The target here was thioredoxin from Salisediminibacterium, one of a family of small proteins that reduce disulfide bonds. Nothing in this account was measured at the bench: the structures are computed, and each effect was called from how a prediction model rated the interface.

Target sequence: MDAIQTMEELQTSVNDHEAYLLLIKTENCSVCEAVEEQINQGVLDEAELPIGKVRLKDIPEVSGEFLVFTSPTLILFLEGKEQWRGSRFVSYDEIIRIMKLWRS

Starting binder: GVTQDDVMELREIARMMAIGSAHLIAALQSGEPGAKRLARKLINFLEIESRRLDRWLEKIKRKLAQ

The starting design was a 66-residue minibinder that laid two helices across thioredoxin. On helix 1, Met8 rested on the target's Phe89, Glu12 hydrogen-bonded to Ser87, Arg15 hydrogen-bonded to Thr70, and Met16, Ile19 and His23 covered Phe69. On helix 2, Lys41 held Glu65 through a salt bridge and also hydrogen-bonded to the backbone of Gly64 and Glu65. Beyond it, Leu42 and Phe45 covered Leu67, Ile48 lay over Glu82, Trp84 and Arg85, Arg52 reached the backbone of Phe89, and Arg55 paired with Glu94. Two spots looked awkward: the binder's Glu9 sat near the target's Glu94, and its Arg15 near Arg88, like charge facing like.

## E9A/R15K/H23T

The predicted affinity conferred by E9A/R15K/H23T, three changes on helix 1, trailed that of the parent by a wide margin. The model found no placement it could trust, so the new contacts can't be read. In the parent, Glu9 sat near Glu94, Arg15 hydrogen-bonded to Thr70, and His23 lay on Phe69. Threonine is smaller than histidine and has no ring, which may have left Phe69 less covered, but the three changes can't be separated. The starting design remained the parent.

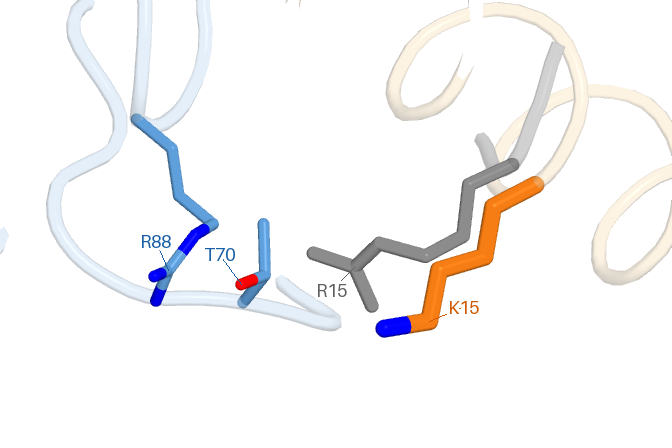
Close-up of R15K, with the old side chain in gray, the new one in orange and the target's Thr70 and Arg88 in blue. Here and below, any dashes link polar atoms that lie close in one sampled model; the text follows the consensus of the predictions, so the two can differ.

## E9Q/K41R/I48L

With E9Q/K41R/I48L in place, binding to the target was predicted to be weaker than for the parent. Gln9, on helix 1, now rested on Phe89. On helix 2, Arg41 kept the hydrogen bonds to the backbone of Gly64 and Glu65 but lost the salt bridge with Glu65 and leaned on Leu67 instead. Leu48 touched Glu82 and Gln83, no longer Trp84 or Arg85. The lost charge pair at Glu65 probably contributed, though the mutant doesn't isolate it. The parent was unchanged.

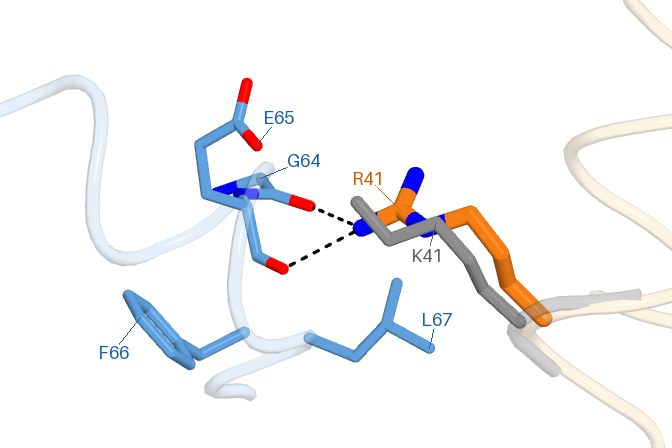
Close-up of K41R with the target's Gly64, Glu65, Phe66 and Leu67.

## I19L/L42M/R52D

Computationally, the binder carrying I19L/L42M/R52D bound far less favorably than the parent, again without a trustworthy placement. Ile19 had covered Phe69 from helix 1, and Leu42 had covered Leu67 from helix 2. Both were exchanged for other greasy side chains. R52D was the more drastic change: Arg52 had lain against Gly86 and hydrogen-bonded to the backbone of Phe89, and aspartate reversed its charge in a neighborhood that includes Glu94. That reversal is a plausible culprit, not a proven one. The starting design stayed the parent.

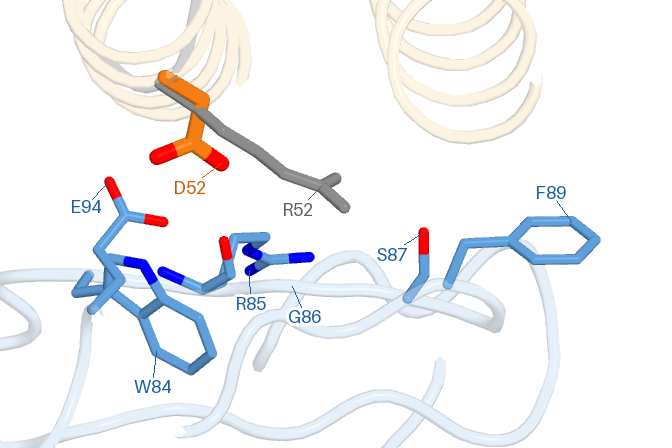
Close-up of R52D, the variant laid onto the earlier design's pose, with the target's Trp84, Arg85, Gly86, Ser87, Phe89 and Glu94.

## E12Q/F45I/E49L

For E12Q/F45I/E49L, binding was predicted to deteriorate badly versus the parent. The binder settled in a different pose, so the contacts reflect that shift as well as the new side chains. Gln12 still hydrogen-bonded to Ser87 but lay on Arg85 instead of Arg88. Ile45 left Leu67, Phe69 and Arg85 for Ile98 and Trp102, and Leu49 made only slight contact with Gln83 and Trp84. Losing the broad ring at 45 may have helped loosen the original seat. The parent carried on as before.

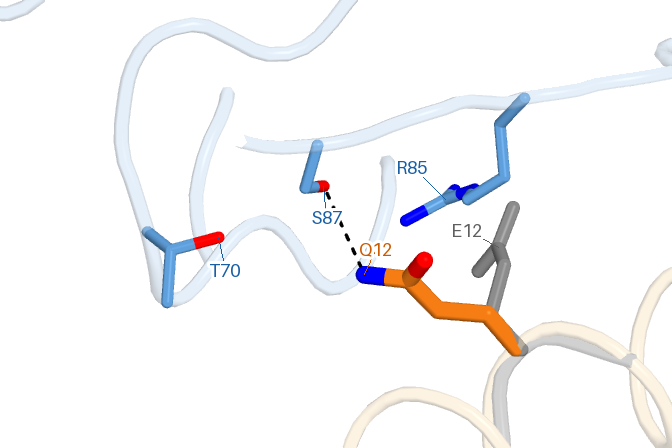
Close-up of E12Q, the old binder laid onto the new pose, with the target's Thr70, Arg85 and Ser87.

## R15E/E49Y/R52K

Next to the parent, the R15E/E49Y/R52K variant was predicted to bind the target better. Glu15 made no lasting contact, giving up the hydrogen bond to Thr70 along with the like-charge approach to Arg88. Tyr49 covered Arg85, as Glu49 had. Lys52 lay on Trp84, hydrogen-bonded to the backbone of Arg85 and paired with Glu94. Asp5 and Glu9 also came to rest on Phe89. The new charge pair at Glu94 may have helped, but credit can't be divided among the changes. All three were carried into the new parent.

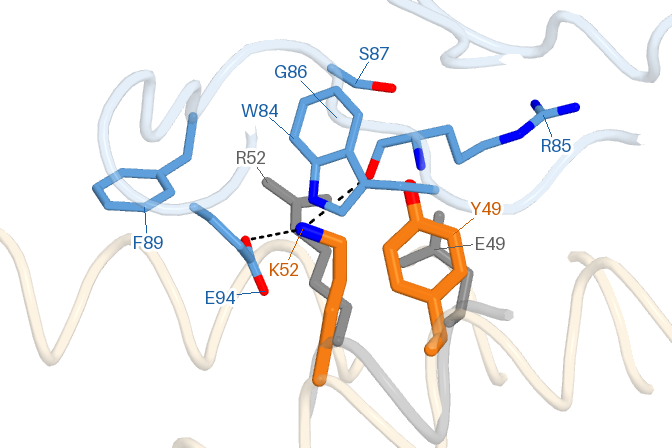
Close-up of R52K and E49Y with the target's Trp84, Arg85, Gly86, Ser87, Phe89 and Glu94.

## E9D/K41N/Y49I

The predicted affinity conferred by E9D/K41N/Y49I fell far short of the parent's, and no reliable placement emerged. Glu9 had touched Phe89 while sitting near Glu94, a like charge that aspartate preserved. Lys41 had been paired with Glu65 and hydrogen-bonded to its backbone, and Tyr49 had lain on Arg85. Asparagine carries no charge, so it could not replace lysine's salt bridge, which is one likely cost among the three changes. The parent kept Glu9, Lys41 and Tyr49.

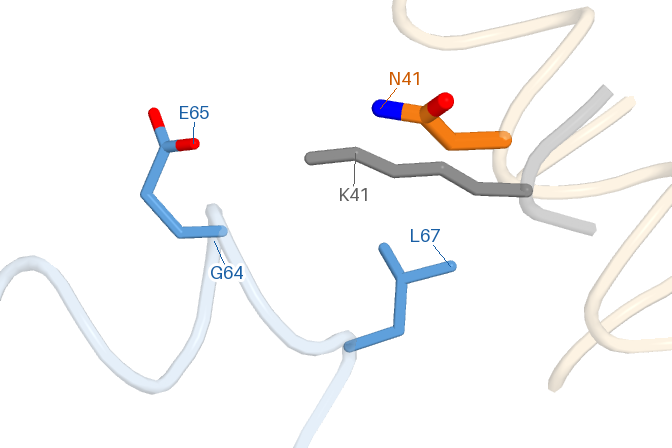
Close-up of K41N with the target's Gly64, Glu65 and Leu67.

## Y49M/R51L/R55E

With Y49M/R51L/R55E in place, all on helix 2, binding was predicted to be far weaker than for the parent. Met49 still covered Arg85, and Leu51 lost what had been only a glancing contact with Gln83. Glu55 exchanged a like-charge approach to Arg97 for a salt bridge with it, but now sat near Glu94. Repulsion there may have cost something. Even so, helix 1 gained contacts, including a salt bridge from Glu15 to Arg88, and the contacts don't explain so large a drop. The parent stood.

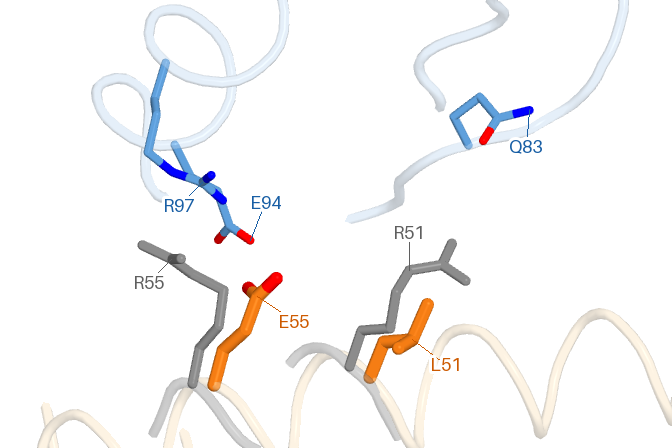
Close-up of R55E and R51L with the target's Gln83, Glu94 and Arg97.

## K41A/L42A/F45M

Computationally, the binder carrying K41A/L42A/F45M bound much less favorably than the parent. Ala41 lost the salt bridge and backbone hydrogen bond at Glu65, keeping only a faint touch on Leu67. Ala42 was reduced to a similar brush with Leu67, which Leu42 had covered properly. Met45 held on to Leu67 and Arg85 but let go of Phe69. The simplest inference is lost size and charge along one stretch of helix 2, with no way to rank the three. None was kept.

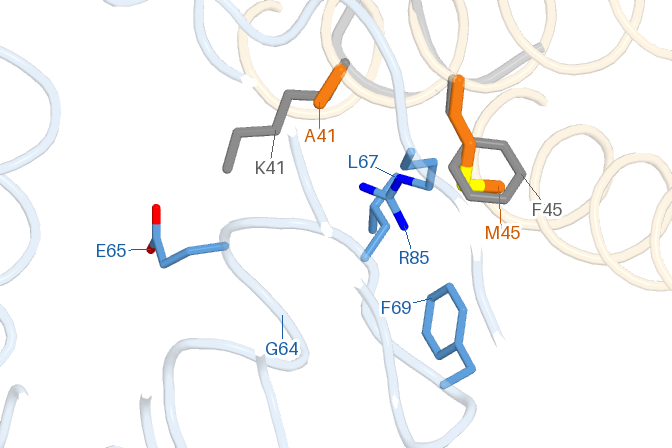
Close-up of F45M and K41A with the target's Gly64, Glu65, Leu67, Phe69 and Arg85.

## L10Y/R11E/E15D/F45Y

For L10Y/R11E/E15D/F45Y, binding was predicted to improve over the parent. Tyr10, like Leu10, made no lasting contact with the target. Residue 11, previously idle, now hydrogen-bonded to Arg88 through its own backbone. Asp15 formed a salt bridge with Arg88 where Glu15 had done nothing, and Tyr45 kept all of Phe45's contacts with Leu67, Phe69 and Arg85. Met16 gained Thr70 and Ser87, while Glu12 lost its hydrogen bonds to the backbone of Arg88 and Phe89. The opposite charges at Asp15 and Arg88 offer a reasonable partial explanation. All four changes entered the new parent.

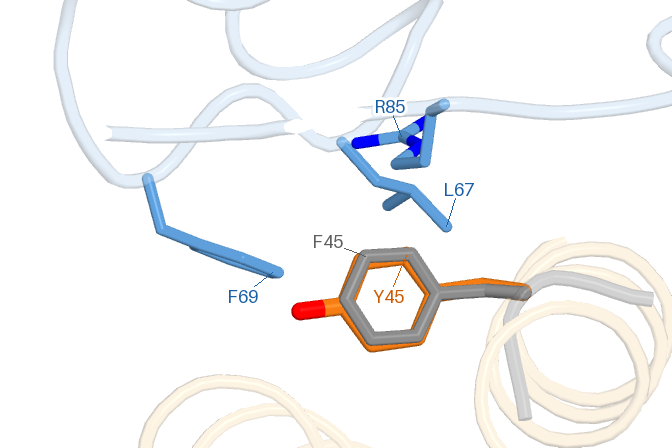
Close-up of F45Y with the target's Leu67, Phe69 and Arg85.

## M8I/Y45W/K52S

Next to the parent, the M8I/Y45W/K52S variant was predicted to bind the target far worse. Ile8 still lay on Phe89. Trp45 kept Leu67, Phe69 and Arg85 and even added a hydrogen bond to the backbone of Leu67. Ser52, by contrast, lost lysine's hydrogen bond to the backbone of Arg85 and only grazed Trp84. Serine is short and uncharged, so position 52 is a likely weak point, though not an isolated one. The parent was retained.

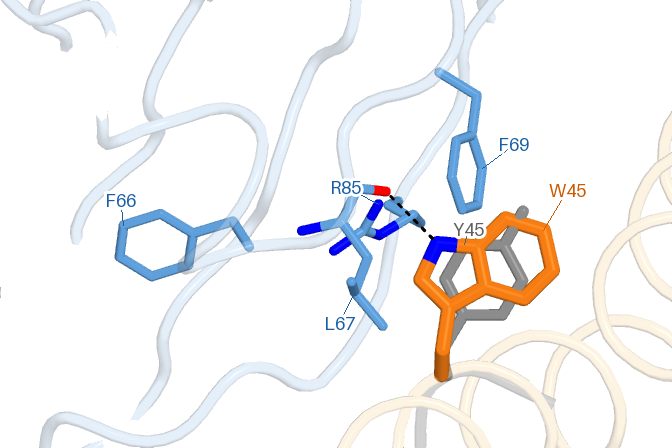
Close-up of Y45W with the target's Phe66, Leu67, Phe69 and Arg85.

## E11D/I19M/Y45W/R51E

The predicted affinity conferred by E11D/I19M/Y45W/R51E trailed the parent's by a large margin. Asp11 lost the backbone hydrogen bond to Arg88 and scarcely met that residue. Met19 still covered Phe69, and Trp45 again kept its surface and hydrogen-bonded to the backbone of Leu67. Glu51 dropped Arg51's hydrogen bond to the backbone of Gln83. Glu12 picked up contacts with Arg88 and Phe89, so the contacts alone don't account for the size of the loss. The parent was unchanged.

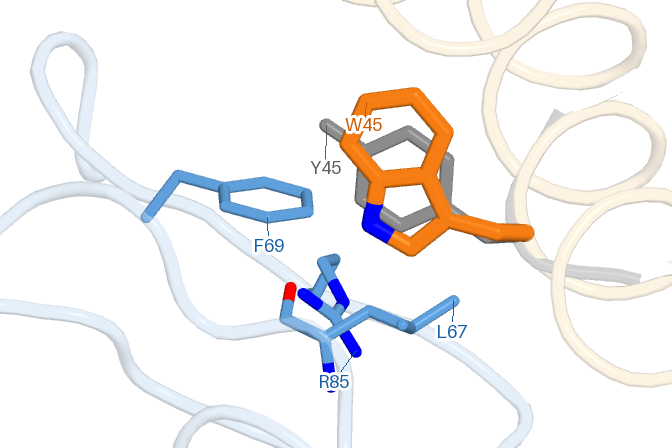
Close-up of Y45W with the target's Leu67, Phe69 and Arg85.

## E9Q/K52R

With E9Q/K52R in place, binding to the target was predicted to be stronger than for the parent. Gln9 stayed on Phe89 without glutamate's negative charge near Glu94. Arg52 kept the hydrogen bond to the backbone of Arg85, and added contact with Trp84 and a salt bridge with Glu94. These gains came despite losing Glu12's contact with Phe89 and Arg51's hydrogen bond to Gln83. Both changes plausibly eased the electrostatics around Glu94, and they can't be told apart. Both went into the new parent.

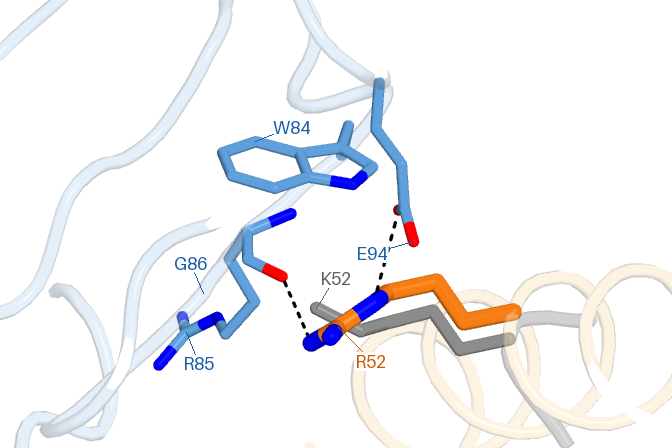
Close-up of K52R with the target's Trp84, Arg85, Gly86 and Glu94.

## K41L/R55E

Computationally, the binder carrying K41L/R55E bound far less favorably than the parent. Lys41 had paired with Glu65 and hydrogen-bonded to the backbone of Gly64 and Glu65. Leu41 kept only a light touch on Leu67. Glu55 paired with Arg97 but again came close to Glu94, and Ile48 lost Gln83. A greasy side chain can't answer Glu65's charge, which probably accounts for part of the fall. Lys41 and Arg55 stayed in the parent.

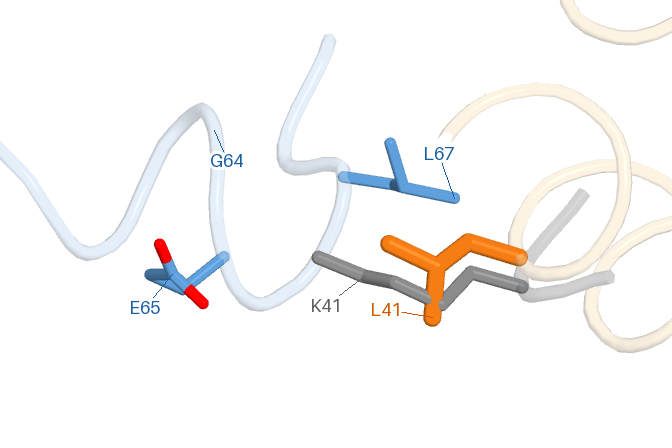
Close-up of K41L with the target's Gly64, Glu65 and Leu67.

## Q9H/K41F

For Q9H/K41F, binding was predicted to deteriorate sharply versus the parent, with no dependable placement to examine. Gln9 had rested on Phe89, and Lys41 had held Glu65 and the neighboring backbone. Phenylalanine is bulky and uncharged, so losing the salt bridge is again the likeliest cost, while the effect of histidine at 9 remains unknown. The parent carried on.

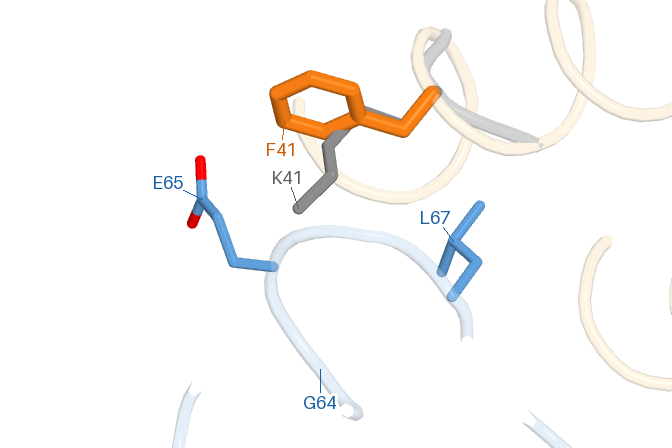
Close-up of K41F, the variant laid onto the earlier design's pose, with the target's Gly64, Glu65 and Leu67.

## I19T/H23F/R52A

Next to the parent, the I19T/H23F/R52A variant was predicted to bind the target far worse, and its placement was unreliable. Ile19 and His23 had both covered Phe69. Arg52 had lain on Trp84, hydrogen-bonded to the backbone of Arg85 and paired with Glu94. Alanine can make neither that hydrogen bond nor that salt bridge, a probable contributor alongside the smaller, more polar threonine at 19. The parent kept all three original residues.

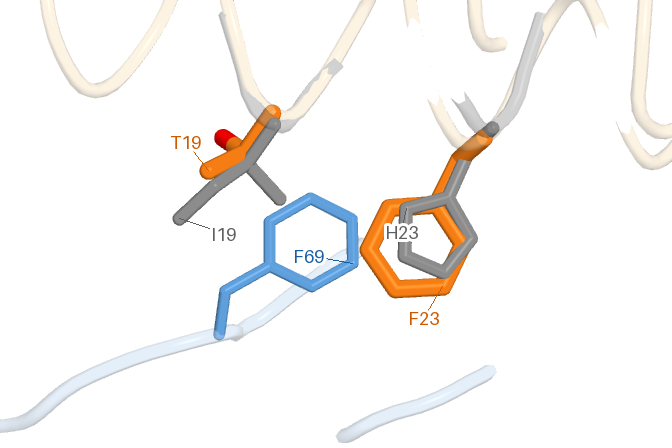
Close-up of H23F and I19T, the variant laid onto the earlier design's pose, with the target's Phe69.

## Q9F/E12D/L42E/I48T

The predicted affinity conferred by Q9F/E12D/L42E/I48T was far below the parent's, and the model gave no trustworthy pose. Gln9 had touched Phe89, Glu12 had hydrogen-bonded to the backbone of Ser87, Leu42 had covered Leu67, and Ile48 had spanned Glu82, Gln83 and Trp84. L42E set a negative charge where a greasy contact had been, which seems a likely penalty, though four simultaneous changes hide the individual shares. The parent was untouched.

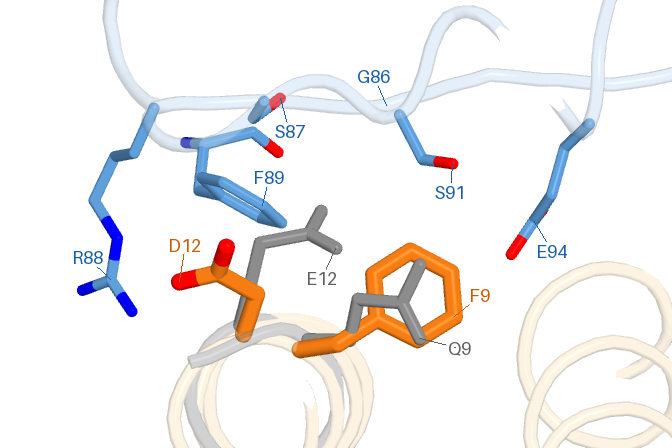
Close-up of E12D and Q9F, the variant laid onto the earlier design's pose, with the target's Gly86, Ser87, Arg88, Phe89, Ser91 and Glu94.

## D15N/H23Y/Y45F/Y49D

With D15N/H23Y/Y45F/Y49D in place, binding was predicted to be far weaker than for the parent, with no credible placement. Asp15 had paired with Arg88, His23 had lain on Phe69, Tyr45 had covered Leu67, Phe69 and Arg85, and Tyr49 had covered Arg85. Neutral asparagine can't form the salt bridge to Arg88, a reasonable partial explanation. The separate effects of the other three can't be read. The parent remained in place.

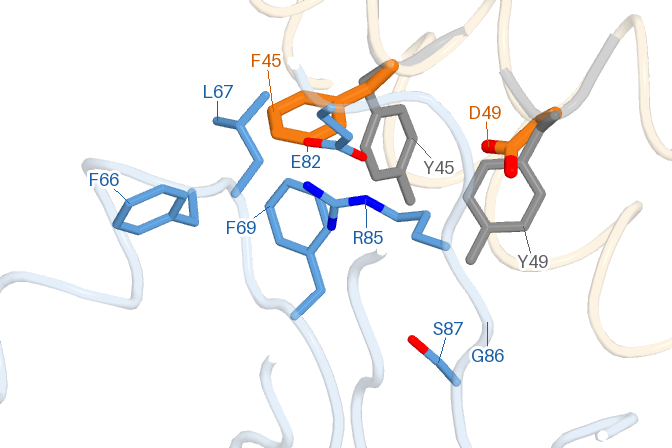
Close-up of Y45F and Y49D, the variant laid onto the earlier design's pose, with target residues including Leu67, Phe69, Arg85 and Ser87.

## Q9R/E12M

Computationally, the binder carrying Q9R/E12M bound far less favorably than the parent. Arg9 left Phe89 and formed a salt bridge with Asp93. Met12 lost the hydrogen bond to the backbone of Ser87 and only skimmed Ser87, Arg88 and Phe89. Methionine can't replace glutamate's hydrogen bond, so the new salt bridge may not have repaid that loss. Gln9 and Glu12 stayed in the parent.

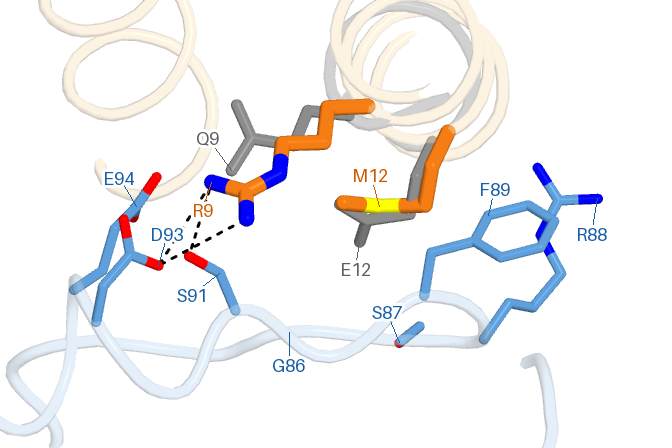
Close-up of E12M and Q9R with target residues including Ser87, Arg88, Phe89, Asp93 and Glu94.

## E12D/D15E/Y45L

For E12D/D15E/Y45L, binding was predicted to deteriorate greatly versus the parent. Yet Asp12 kept the hydrogen bond to the backbone of Ser87, Glu15 kept the salt bridge with Arg88, and Leu45 still touched Leu67, Phe69 and Arg85. Met16 moved from Thr70 and Ser87 to Phe69, and Ile48 lost Gln83. Leucine's lack of a ring may matter, but the contacts don't explain a drop this large. The parent stood.

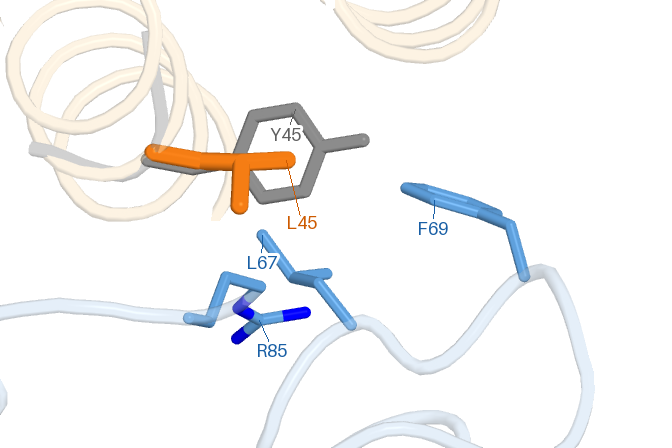
Close-up of Y45L with the target's Leu67, Phe69 and Arg85.

The best design overall was therefore the E9Q/K52R mutant, predicted to bind far better than the starting design. It differs from the start by E9Q, L10Y, R11E, R15D, F45Y and E49Y. Position 52 went to lysine and back to arginine.

Final binder: GVTQDDVMQYEEIADMMAIGSAHLIAALQSGEPGAKRLARKLINYLEIYSRRLDRWLEKIKRKLAQ

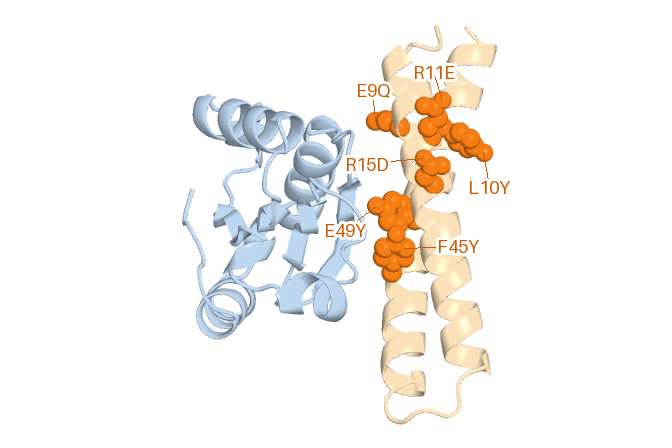
The whole final complex, with the target in pale blue, the binder in pale orange, and the side chains that differ from the start as orange spheres.

## What this target wants from a binder

The predictions favor two helices that combine greasy cover with well-placed charge. On helix 1, Met8 and Gln9 meet Phe89, Glu12 hydrogen-bonds to the backbone of Ser87, Asp15 answers Arg88, and Ile19 and His23 cover Phe69. Every mutant that changed Glu12 fell far behind, always in company with other changes. At 15, acidic residues appeared in both improved mutants that changed the position, though returning from aspartate to glutamate came with a large loss in a triple mutant.

On helix 2, Lys41 is the most consistent lesson: arginine, asparagine, alanine, leucine and phenylalanine all appeared in weaker mutants, arginine in the mildest case. The predictions favor keeping lysine opposite Glu65. Leu42 suits greasy Leu67, and Ile48 covers Glu82, Gln83 and Trp84. Position 45 favors a ring over Leu67, Phe69 and Arg85. Tyrosine is the current choice, but tryptophan kept those contacts in two much weaker mutants, so a ring alone isn't enough. Tyr49 suits Arg85, and position 52 favors a long, basic side chain that can reach Glu94 and the backbone of Arg85. Aspartate, serine and alanine there all accompanied large losses.

What the predictions advise against is removing Lys41's charge, shortening or reversing residue 52, or placing acid at 55, near Glu94. Since nearly every mutant combined several changes, these remain tendencies to test one at a time.